# Variants of an antibody Fv against SoxS

The target was the SoxS protein from Paracoccus: MAAAMMPGAVQAGQTGLNWNRQSLRLMMVSEAGCEFCRAWRAQIAPGFDRSRPGVAAPLFEVDMNGPYPDGLALAGRPRVTPSFILLDRGVETGRIEGYVGARDFYPVLERMMTRAGAAVPRMGA

The starting Fv, with VH and VL each numbered sequentially: VH: QITLKESGPTLVKPTQTLTLTCTFSGFLFATSGVGASWIRQPPGKALEWLALILPTGVDLNNPSLKSRLTVTKDTSKNQVVLTMTNMDPVDTATYYCARQDFGGRFDYWGQGTLVTVSS VL: DIQMTQSPSSLSTSVGDRVTITCRASQGISKHLAWYQQKPGKAPKLLIYEASTLQSGVASRFSGSGSGTDFTFTISSLQPEDVATYFCQQDDALTFTFGQGTKLEIK

Predicted starting complex, target first:
């Protein structure tokens, strides 16, 4: 899908992120021309911030080629777009490579968050 | 001053398990937003990346050695540990630990420890 | 694995000379390449990352260029303390891989 930068998403290089106040974040890695990124933006993005995972791990978006925010520790450079990397105070706890579709996105994300020991609100935000 | 120091046996016999410890000074591994890798250099040969670990416990191993390598952390001691099973003379090398960002940029290295594998 | 091939394998030249070392990747790695200096008996020292960015505290006579598969490391004016082996390393993809090294000596 087209990787057009989403209006309103947290942009790459946002150094004002307060890791101490919100320990979990979800980094979406995208690029121009990314077909599956466009699908995610159409199907998930409109409701993500209000979802249980989105409240627990607010999303920000980064272009695969950077710039990346300071203070990240990842297992390796993201090479698949979209990729969704769960960060605990800037350190990767897990990642989802590719968009698994509207049906499976939240179940897969919630399992990753549970493995990381994250509290996911049982009710909507 | 940031330093890394490898410790462990310098001589092991074939088939034995090697355990090496990397101790960090000048920063806390648990909270510094960096990862750590083990890298080895056989005498006269190229460096070979072995494994990485992040403070969260996420780890990855070089696929060519995957079942032989275990990397763990002990954040209370500011350490990471490499375990390598079934050692063979071809594994004779200097073993380094190194600090890294997400891209494999190894900005601080330990002095290295030579491990000789011989019968 | 991405193979990193350096050329030349060794080089002997004079103080003040320009030194050029090349590194070729077996597939495109964008600019995700680092250069290290390793003196005898010592750990590698990071000199350059992202093909051309100088690490803090590294002398300005060192430089790097290139992208894709072909990369160049240059010492503009060789100094006696630059005797070492130099390695490239890709960090585009796991597994991280290193070139075999170029041993640099002074005549």

All structures and outcomes were computed predictions, and no binding was measured.

## 1. VH Gly33

The predicted consequence of serine in place of VH Gly33 was stronger binding. In CDR-H1, glycine had only grazed SoxS Gly71, Leu72, Ala73 and Val91, whereas serine packed against Gly71. A small side chain probably filled space that glycine left empty. This variant became the working design.

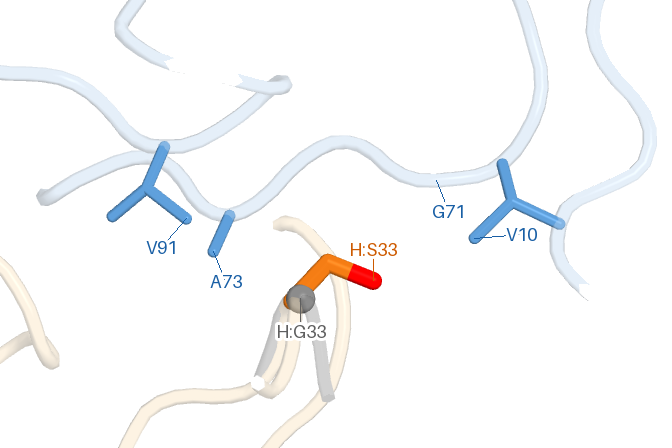
Serine in place of VH Gly33 near SoxS Val10, Gly71, Ala73 and Val91, with the old residue gray, the new one orange and the target blue. In every panel, a dashed line is a polar contact in that particular model; the description keeps to bonds found in a majority of the models.

## 2. VL Thr95

Proline in place of VL Thr95 made little difference to modelled complex formation. Neither residue at this CDR-L3 position kept a steady contact with SoxS, and the swap was not retained.

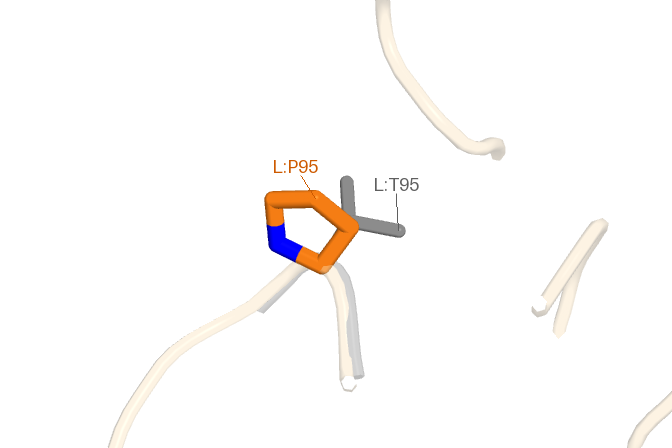
Proline in place of VL Thr95, with no SoxS residue close enough to draw.

## 3. VH Val58 and VH Phe102

With lysine in place of VH Val58 and methionine in place of VH Phe102, the predicted hold on SoxS was much weaker. In CDR-H2, lysine kept valine's contact with SoxS Thr93 and also reached Ala75 and Glu92. In CDR-H3, methionine still lay against SoxS Tyr68, Leu72 and Leu74, but lost the Arg77 contact and the backbone hydrogen bonds to Leu72 and Leu74. A flexible chain may have positioned the loop less well than a ring, although either swap could have been responsible. Both were dropped.

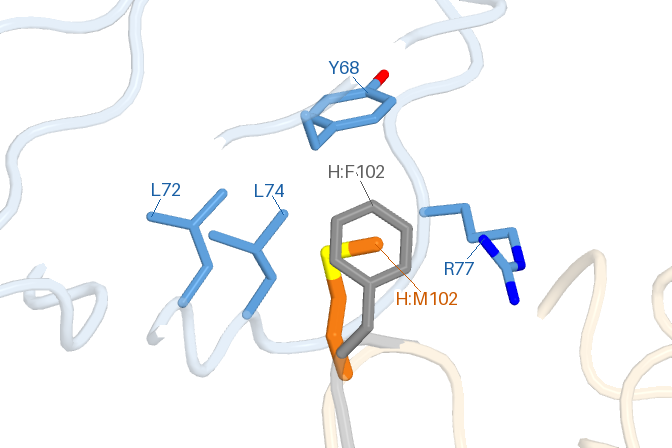
Methionine in place of VH Phe102, with SoxS Tyr68, Leu72, Leu74 and Arg77.

## 4. VH Leu52

Between the working design and a variant with tyrosine in place of VH Leu52, the better predicted binder was the working design. Both CDR-H2 residues rested on SoxS Ala75, and tyrosine added a hydrogen bond to its backbone. VH Ser33 gained another to the backbone of SoxS Gly71, but VH Phe102 stopped packing against SoxS Leu72. The larger ring may have disturbed the neighboring fit, and leucine was kept.

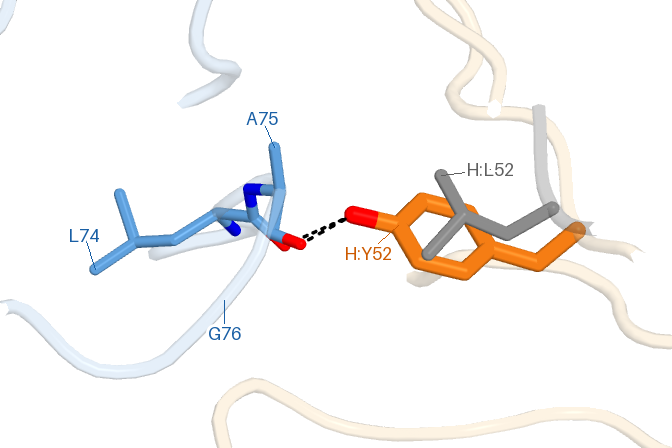
Tyrosine in place of VH Leu52, with SoxS Leu74, Ala75 and Gly76.

## 5. VH Leu54 and VH Gly103

Tyrosine in place of VH Leu54, with asparagine in place of VH Gly103, greatly weakened predicted binding. The CDR-H2 leucine had covered SoxS Ala73, Leu74, Ala75, Val91 and Glu92, while the CDR-H3 glycine had no stable partner. The variant could not be placed reliably on SoxS, so its contacts offered no explanation. Neither swap was kept.

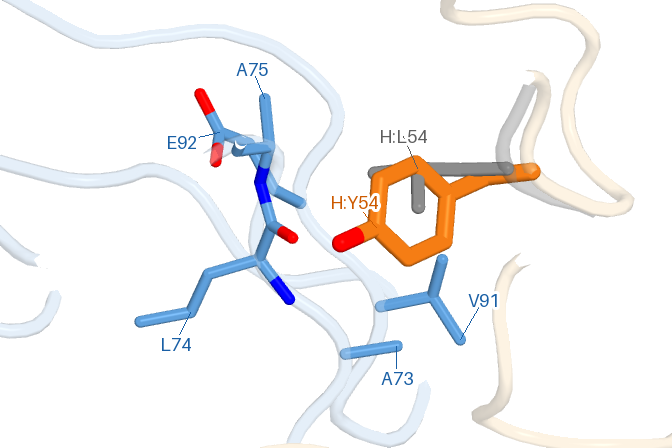
Tyrosine in place of VH Leu54, overlaid on the earlier pose with SoxS Ala73, Leu74, Ala75, Val91 and Glu92.

## 6. VH Ser32

Tyrosine in place of VH Ser32 left computed complex formation about the same. The CDR-H1 serine had brushed SoxS Val91, and tyrosine found no lasting contact. Elsewhere, VH Ser33 gained a hydrogen bond to the SoxS Gly71 backbone and VH Leu54 lost its packing with SoxS Ala73, changes that may have offset each other. Serine stayed.

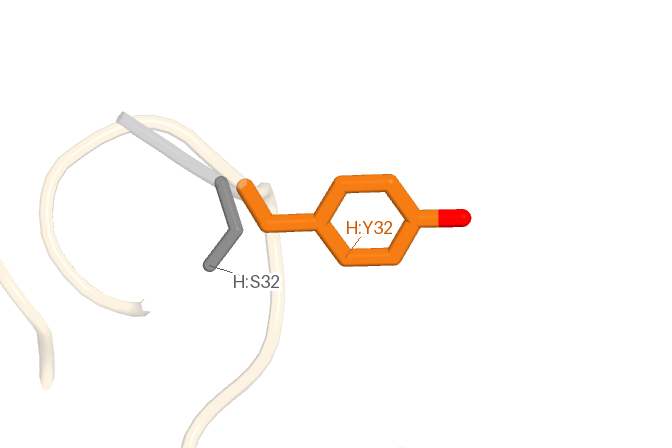
Tyrosine in place of VH Ser32, with no SoxS residue near enough to show.

## 7. VH Ser33 and VL His32

With tyrosine in place of VH Ser33 and glutamate in place of VL His32, the modelled hold on SoxS was far weaker. Tyrosine still met SoxS Gly71, and the CDR-L1 glutamate stayed against SoxS Arg77, trading histidine's hydrogen bond for a salt bridge. However, the Fv shifted on the target, and VH Leu54 no longer packed against SoxS Ala75. Tyrosine's bulk was a plausible cause, but it was not tested alone. Both swaps were discarded.

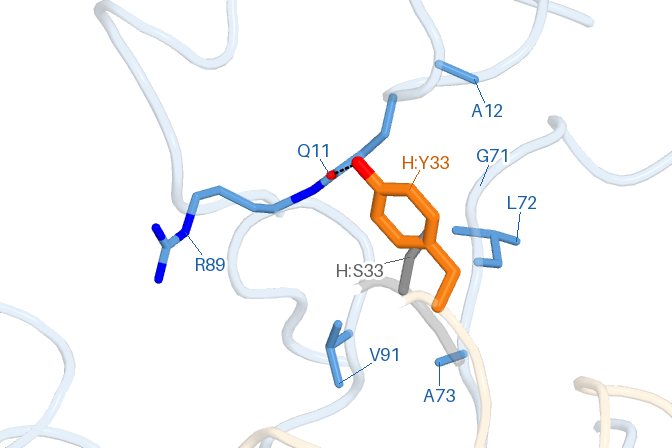
Tyrosine in place of VH Ser33, with SoxS Gln11, Ala12, Gly71, Leu72, Ala73, Arg89 and Val91.

## 8. VH Leu54 and VL Asp92

Against a variant with tyrosine in place of VH Leu54 and leucine in place of VL Asp92, the working design was by far the better predicted binder and was retained. The CDR-L3 aspartate had held SoxS Arg79 through a backbone hydrogen bond and a salt bridge, and leucine could not supply that charge. No dependable binding orientation emerged. Both variants with VH Tyr54 shared this result, suggesting that the ring fitted poorly, though each carried a second swap.

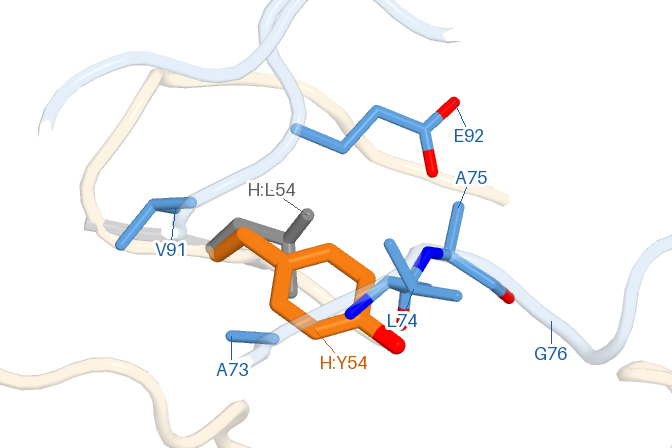
Tyrosine in place of VH Leu54, overlaid on the earlier pose with SoxS Ala73, Leu74, Ala75, Gly76, Val91 and Glu92.

## 9. VH Phe102

The computed consequence of tyrosine in place of VH Phe102 was much weaker binding. The ring remained against SoxS Tyr68, Leu72 and Leu74, but the Arg77 contact and the backbone hydrogen bonds to Leu72 and Leu74 disappeared. Accommodating a hydroxyl in this largely nonpolar site may have pulled the backbones out of alignment. Phenylalanine was kept.

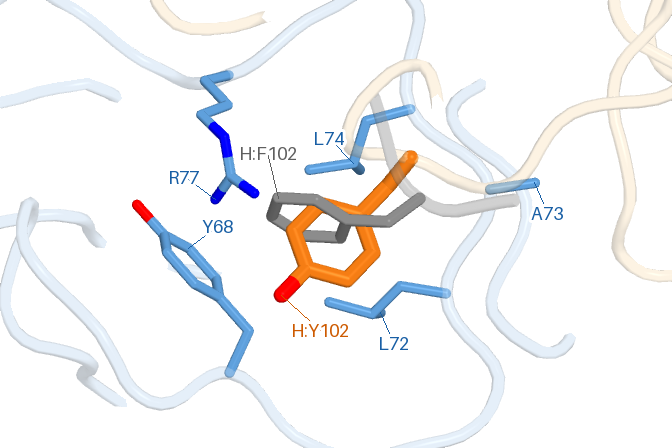
Tyrosine in place of VH Phe102, with SoxS Tyr68, Leu72, Ala73, Leu74 and Arg77.

## 10. VL Asp91

Isoleucine in place of VL Asp91 brought a loss in predicted complex formation. This CDR-L3 aspartate had engaged SoxS Arg77 through a salt bridge and a backbone hydrogen bond, whereas isoleucine scarcely reached it. Losing these polar interactions probably explained the decline, and the swap was rejected.

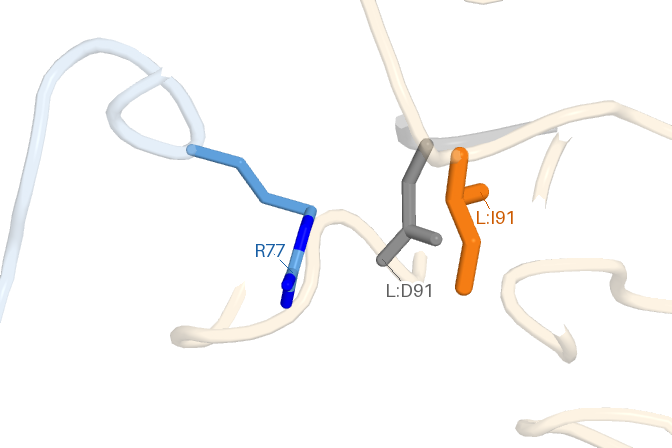
Isoleucine in place of VL Asp91, with SoxS Arg77.

## 11. VH Gly35 and VH Phe102

With valine in place of VH Gly35 and aspartate in place of VH Phe102, the expected hold on SoxS was far weaker. The CDR-H1 glycine had lightly touched SoxS Ala73, and the variant's placement was too uncertain to assign contacts. Aspartate was probably a poor substitute for a ring among nonpolar residues, and valine may have added crowding. Neither was carried forward.

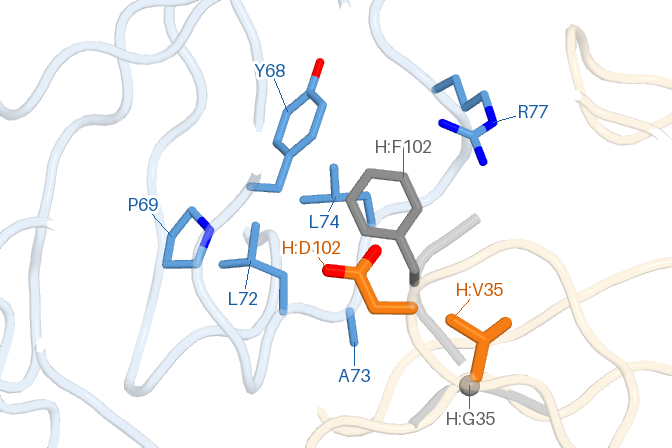
Valine in place of VH Gly35 and aspartate in place of VH Phe102, overlaid on the earlier pose with SoxS Tyr68, Pro69, Leu72, Ala73, Leu74 and Arg77.

## 12. VH Gly103

Between the working design and a variant with isoleucine in place of VH Gly103, the better predicted binder was the variant. Glycine had made no steady contact, but isoleucine settled against SoxS Leu74, Gly76 and Arg77. Its branched hydrocarbon chain appeared to extend the nonpolar surface beside VH Phe102. This variant became the working design.

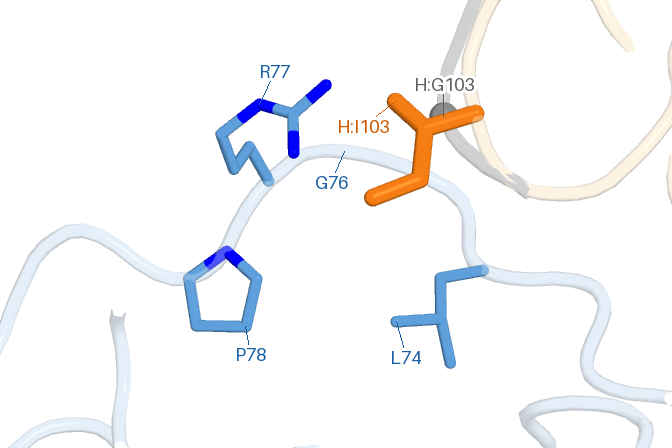
Isoleucine in place of VH Gly103, with SoxS Leu74, Gly76, Arg77 and Pro78.

## 13. VL His32

Isoleucine in place of VL His32 weakened modelled binding. It preserved packing with SoxS Arg77 but could not reproduce histidine's hydrogen bond. VL Asp91 also lost its backbone hydrogen bond to that arginine, and VH Leu60 its packing with SoxS Ala75. The arginine seemed to need a polar partner here, and histidine stayed.

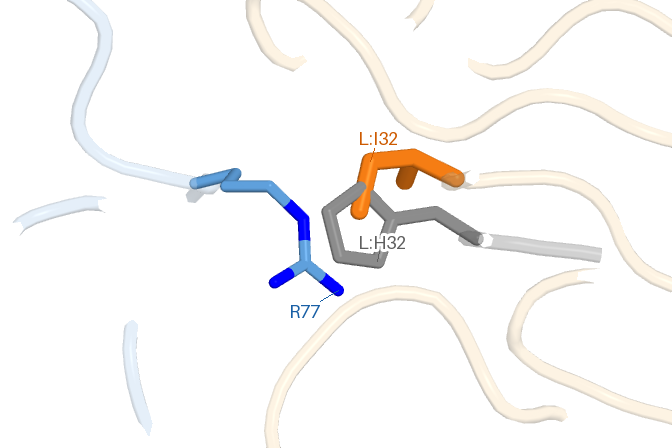
Isoleucine in place of VL His32, with SoxS Arg77.

## 14. VH Ser33 and VH Leu60

Proline in place of VH Ser33, with lysine in place of VH Leu60, gave a gain in predicted complex formation. In the working design, serine by then only skimmed SoxS Gly71, Leu72, Ala73, Arg89 and Val91, and proline restored packing against Gly71. The CDR-H2 leucine had rested on SoxS Ala75, whereas lysine merely grazed Ala75 and Gly76. The compact proline ring may have improved the fit, but the two contributions were not separated. Both swaps entered the working design.

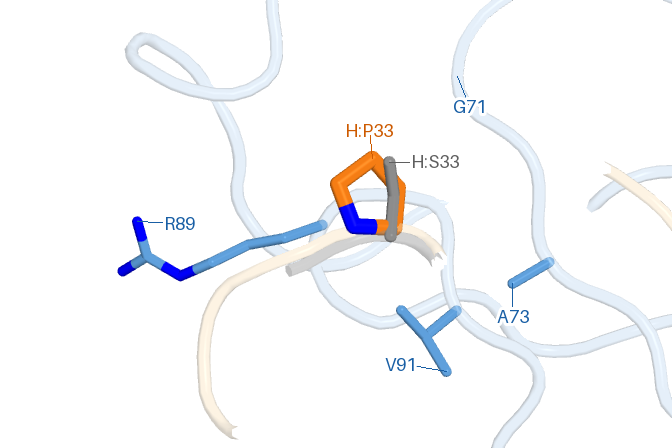
Proline in place of VH Ser33, with SoxS Gly71, Ala73, Arg89 and Val91.

## 15. VH Val34

With tyrosine in place of VH Val34, the computed hold on SoxS was essentially unchanged. Both CDR-H1 residues made only marginal contact with SoxS Ala73, so the larger side chain added no evident packing. Valine was retained.

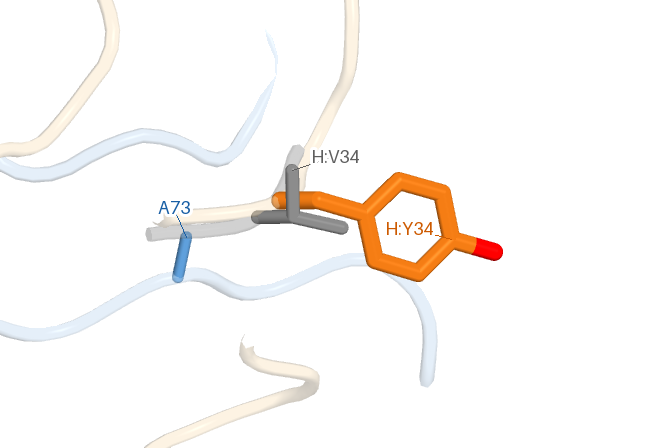
Tyrosine in place of VH Val34, with SoxS Ala73.

## 16. VH Phe102 and VL Asp92

Compared with a variant carrying tyrosine in place of VH Phe102 and glutamate in place of VL Asp92, the working design was the better predicted binder. This time tyrosine kept the backbone hydrogen bonds to SoxS Leu72 and Leu74, but lost packing against Leu74. The longer glutamate formed a salt bridge with SoxS Arg77 and gave up aspartate's bonds to Arg79. Either change could have been costly, and neither was adopted.

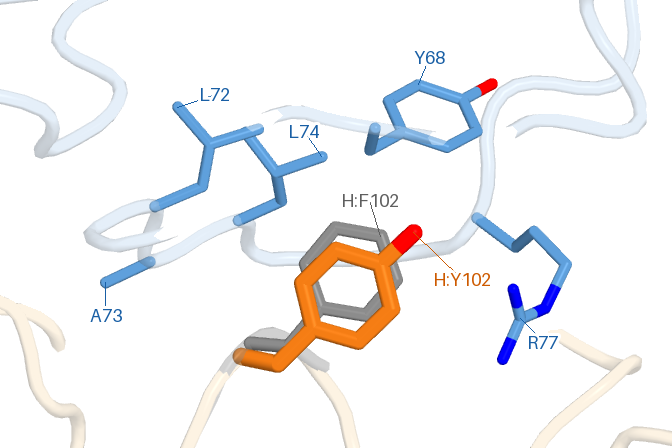
Tyrosine in place of VH Phe102, beside SoxS Tyr68, Leu72, Ala73, Leu74 and Arg77.

## 17. VH Val58 and VH Phe102

The predicted consequence of threonine in place of VH Val58 and arginine in place of VH Phe102 was weaker binding. Threonine exchanged packing against SoxS Thr93 for a hydrogen bond to the Glu92 backbone. Arginine preserved the backbone pairing with SoxS Leu72 and Leu74, hydrogen-bonded to the Tyr68 backbone and lay against Asp70 in a salt bridge, but lost the ring's packing with Tyr68, Leu72 and Leu74. Together, the new polar contacts apparently did not make up for the lost packing. Both swaps were dropped.

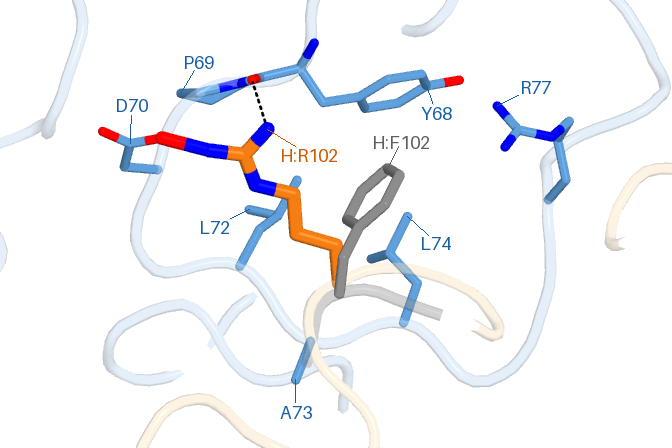
Arginine in place of VH Phe102, with SoxS Tyr68, Pro69, Asp70, Leu72, Ala73, Leu74 and Arg77.

## Best design and the preferences of SoxS

Variant 14 was the best design overall: VH: QITLKESGPTLVKPTQTLTLTCTFSGFLFATSPVGASWIRQPPGKALEWLALILPTGVDKNNPSLKSRLTVTKDTSKNQVVLTMTNMDPVDTATYYCARQDFIGRFDYWGQGTLVTVSS VL: DIQMTQSPSSLSTSVGDRVTITCRASQGISKHLAWYQQKPGKAPKLLIYEASTLQSGVASRFSGSGSGTDFTFTISSLQPEDVATYFCQQDDALTFTFGQGTKLEIK

It differed from the start by VH Pro33, Lys60 and Ile103 and was predicted to bind far better, with a confidently modelled interface.

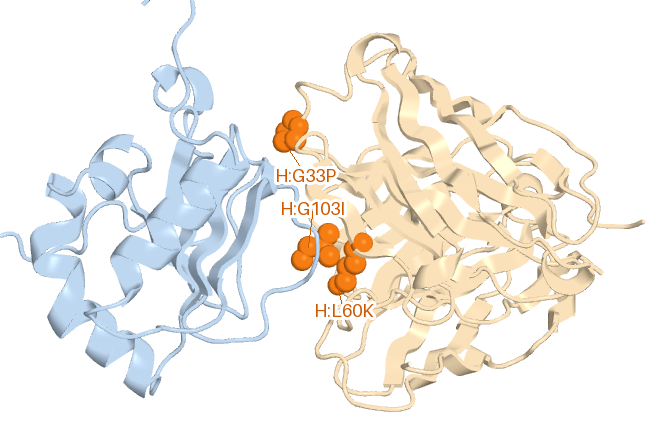
The final complex, with SoxS pale blue, the Fv pale orange and the side chains that differ from the start as orange spheres.

The predictions favored nonpolar VH side chains along the SoxS loop from Tyr68 to Arg77. Phenylalanine suited VH position 102, where it combined ring packing with backbone hydrogen bonds, and isoleucine at VH 103 extended that surface. A compact residue, serine or proline, suited VH 33 opposite SoxS Gly71. VH Leu52 and Leu54 covered SoxS Ala75, while VH Leu54, Pro55, Thr56 and Val58 lined the SoxS strand from Val91 to Thr93, with VH Thr56 hydrogen-bonded to the SoxS Glu92 backbone.

From VL, the predictions favored polar and acidic partners for the target's arginines: His32, Glu50 and Asp91 around SoxS Arg77, and Asp92 at SoxS Arg79. They disfavored replacing VH Phe102, placing tyrosine at VH 52, and putting nonpolar residues at VL 32 or 91. Tyrosine at VH 33 or 54 and changes to VL Asp92 also fared poorly, though these were seen only in paired swaps. Extra hydrogen bonds or salt bridges did not improve predicted binding when existing packing was lost along the way.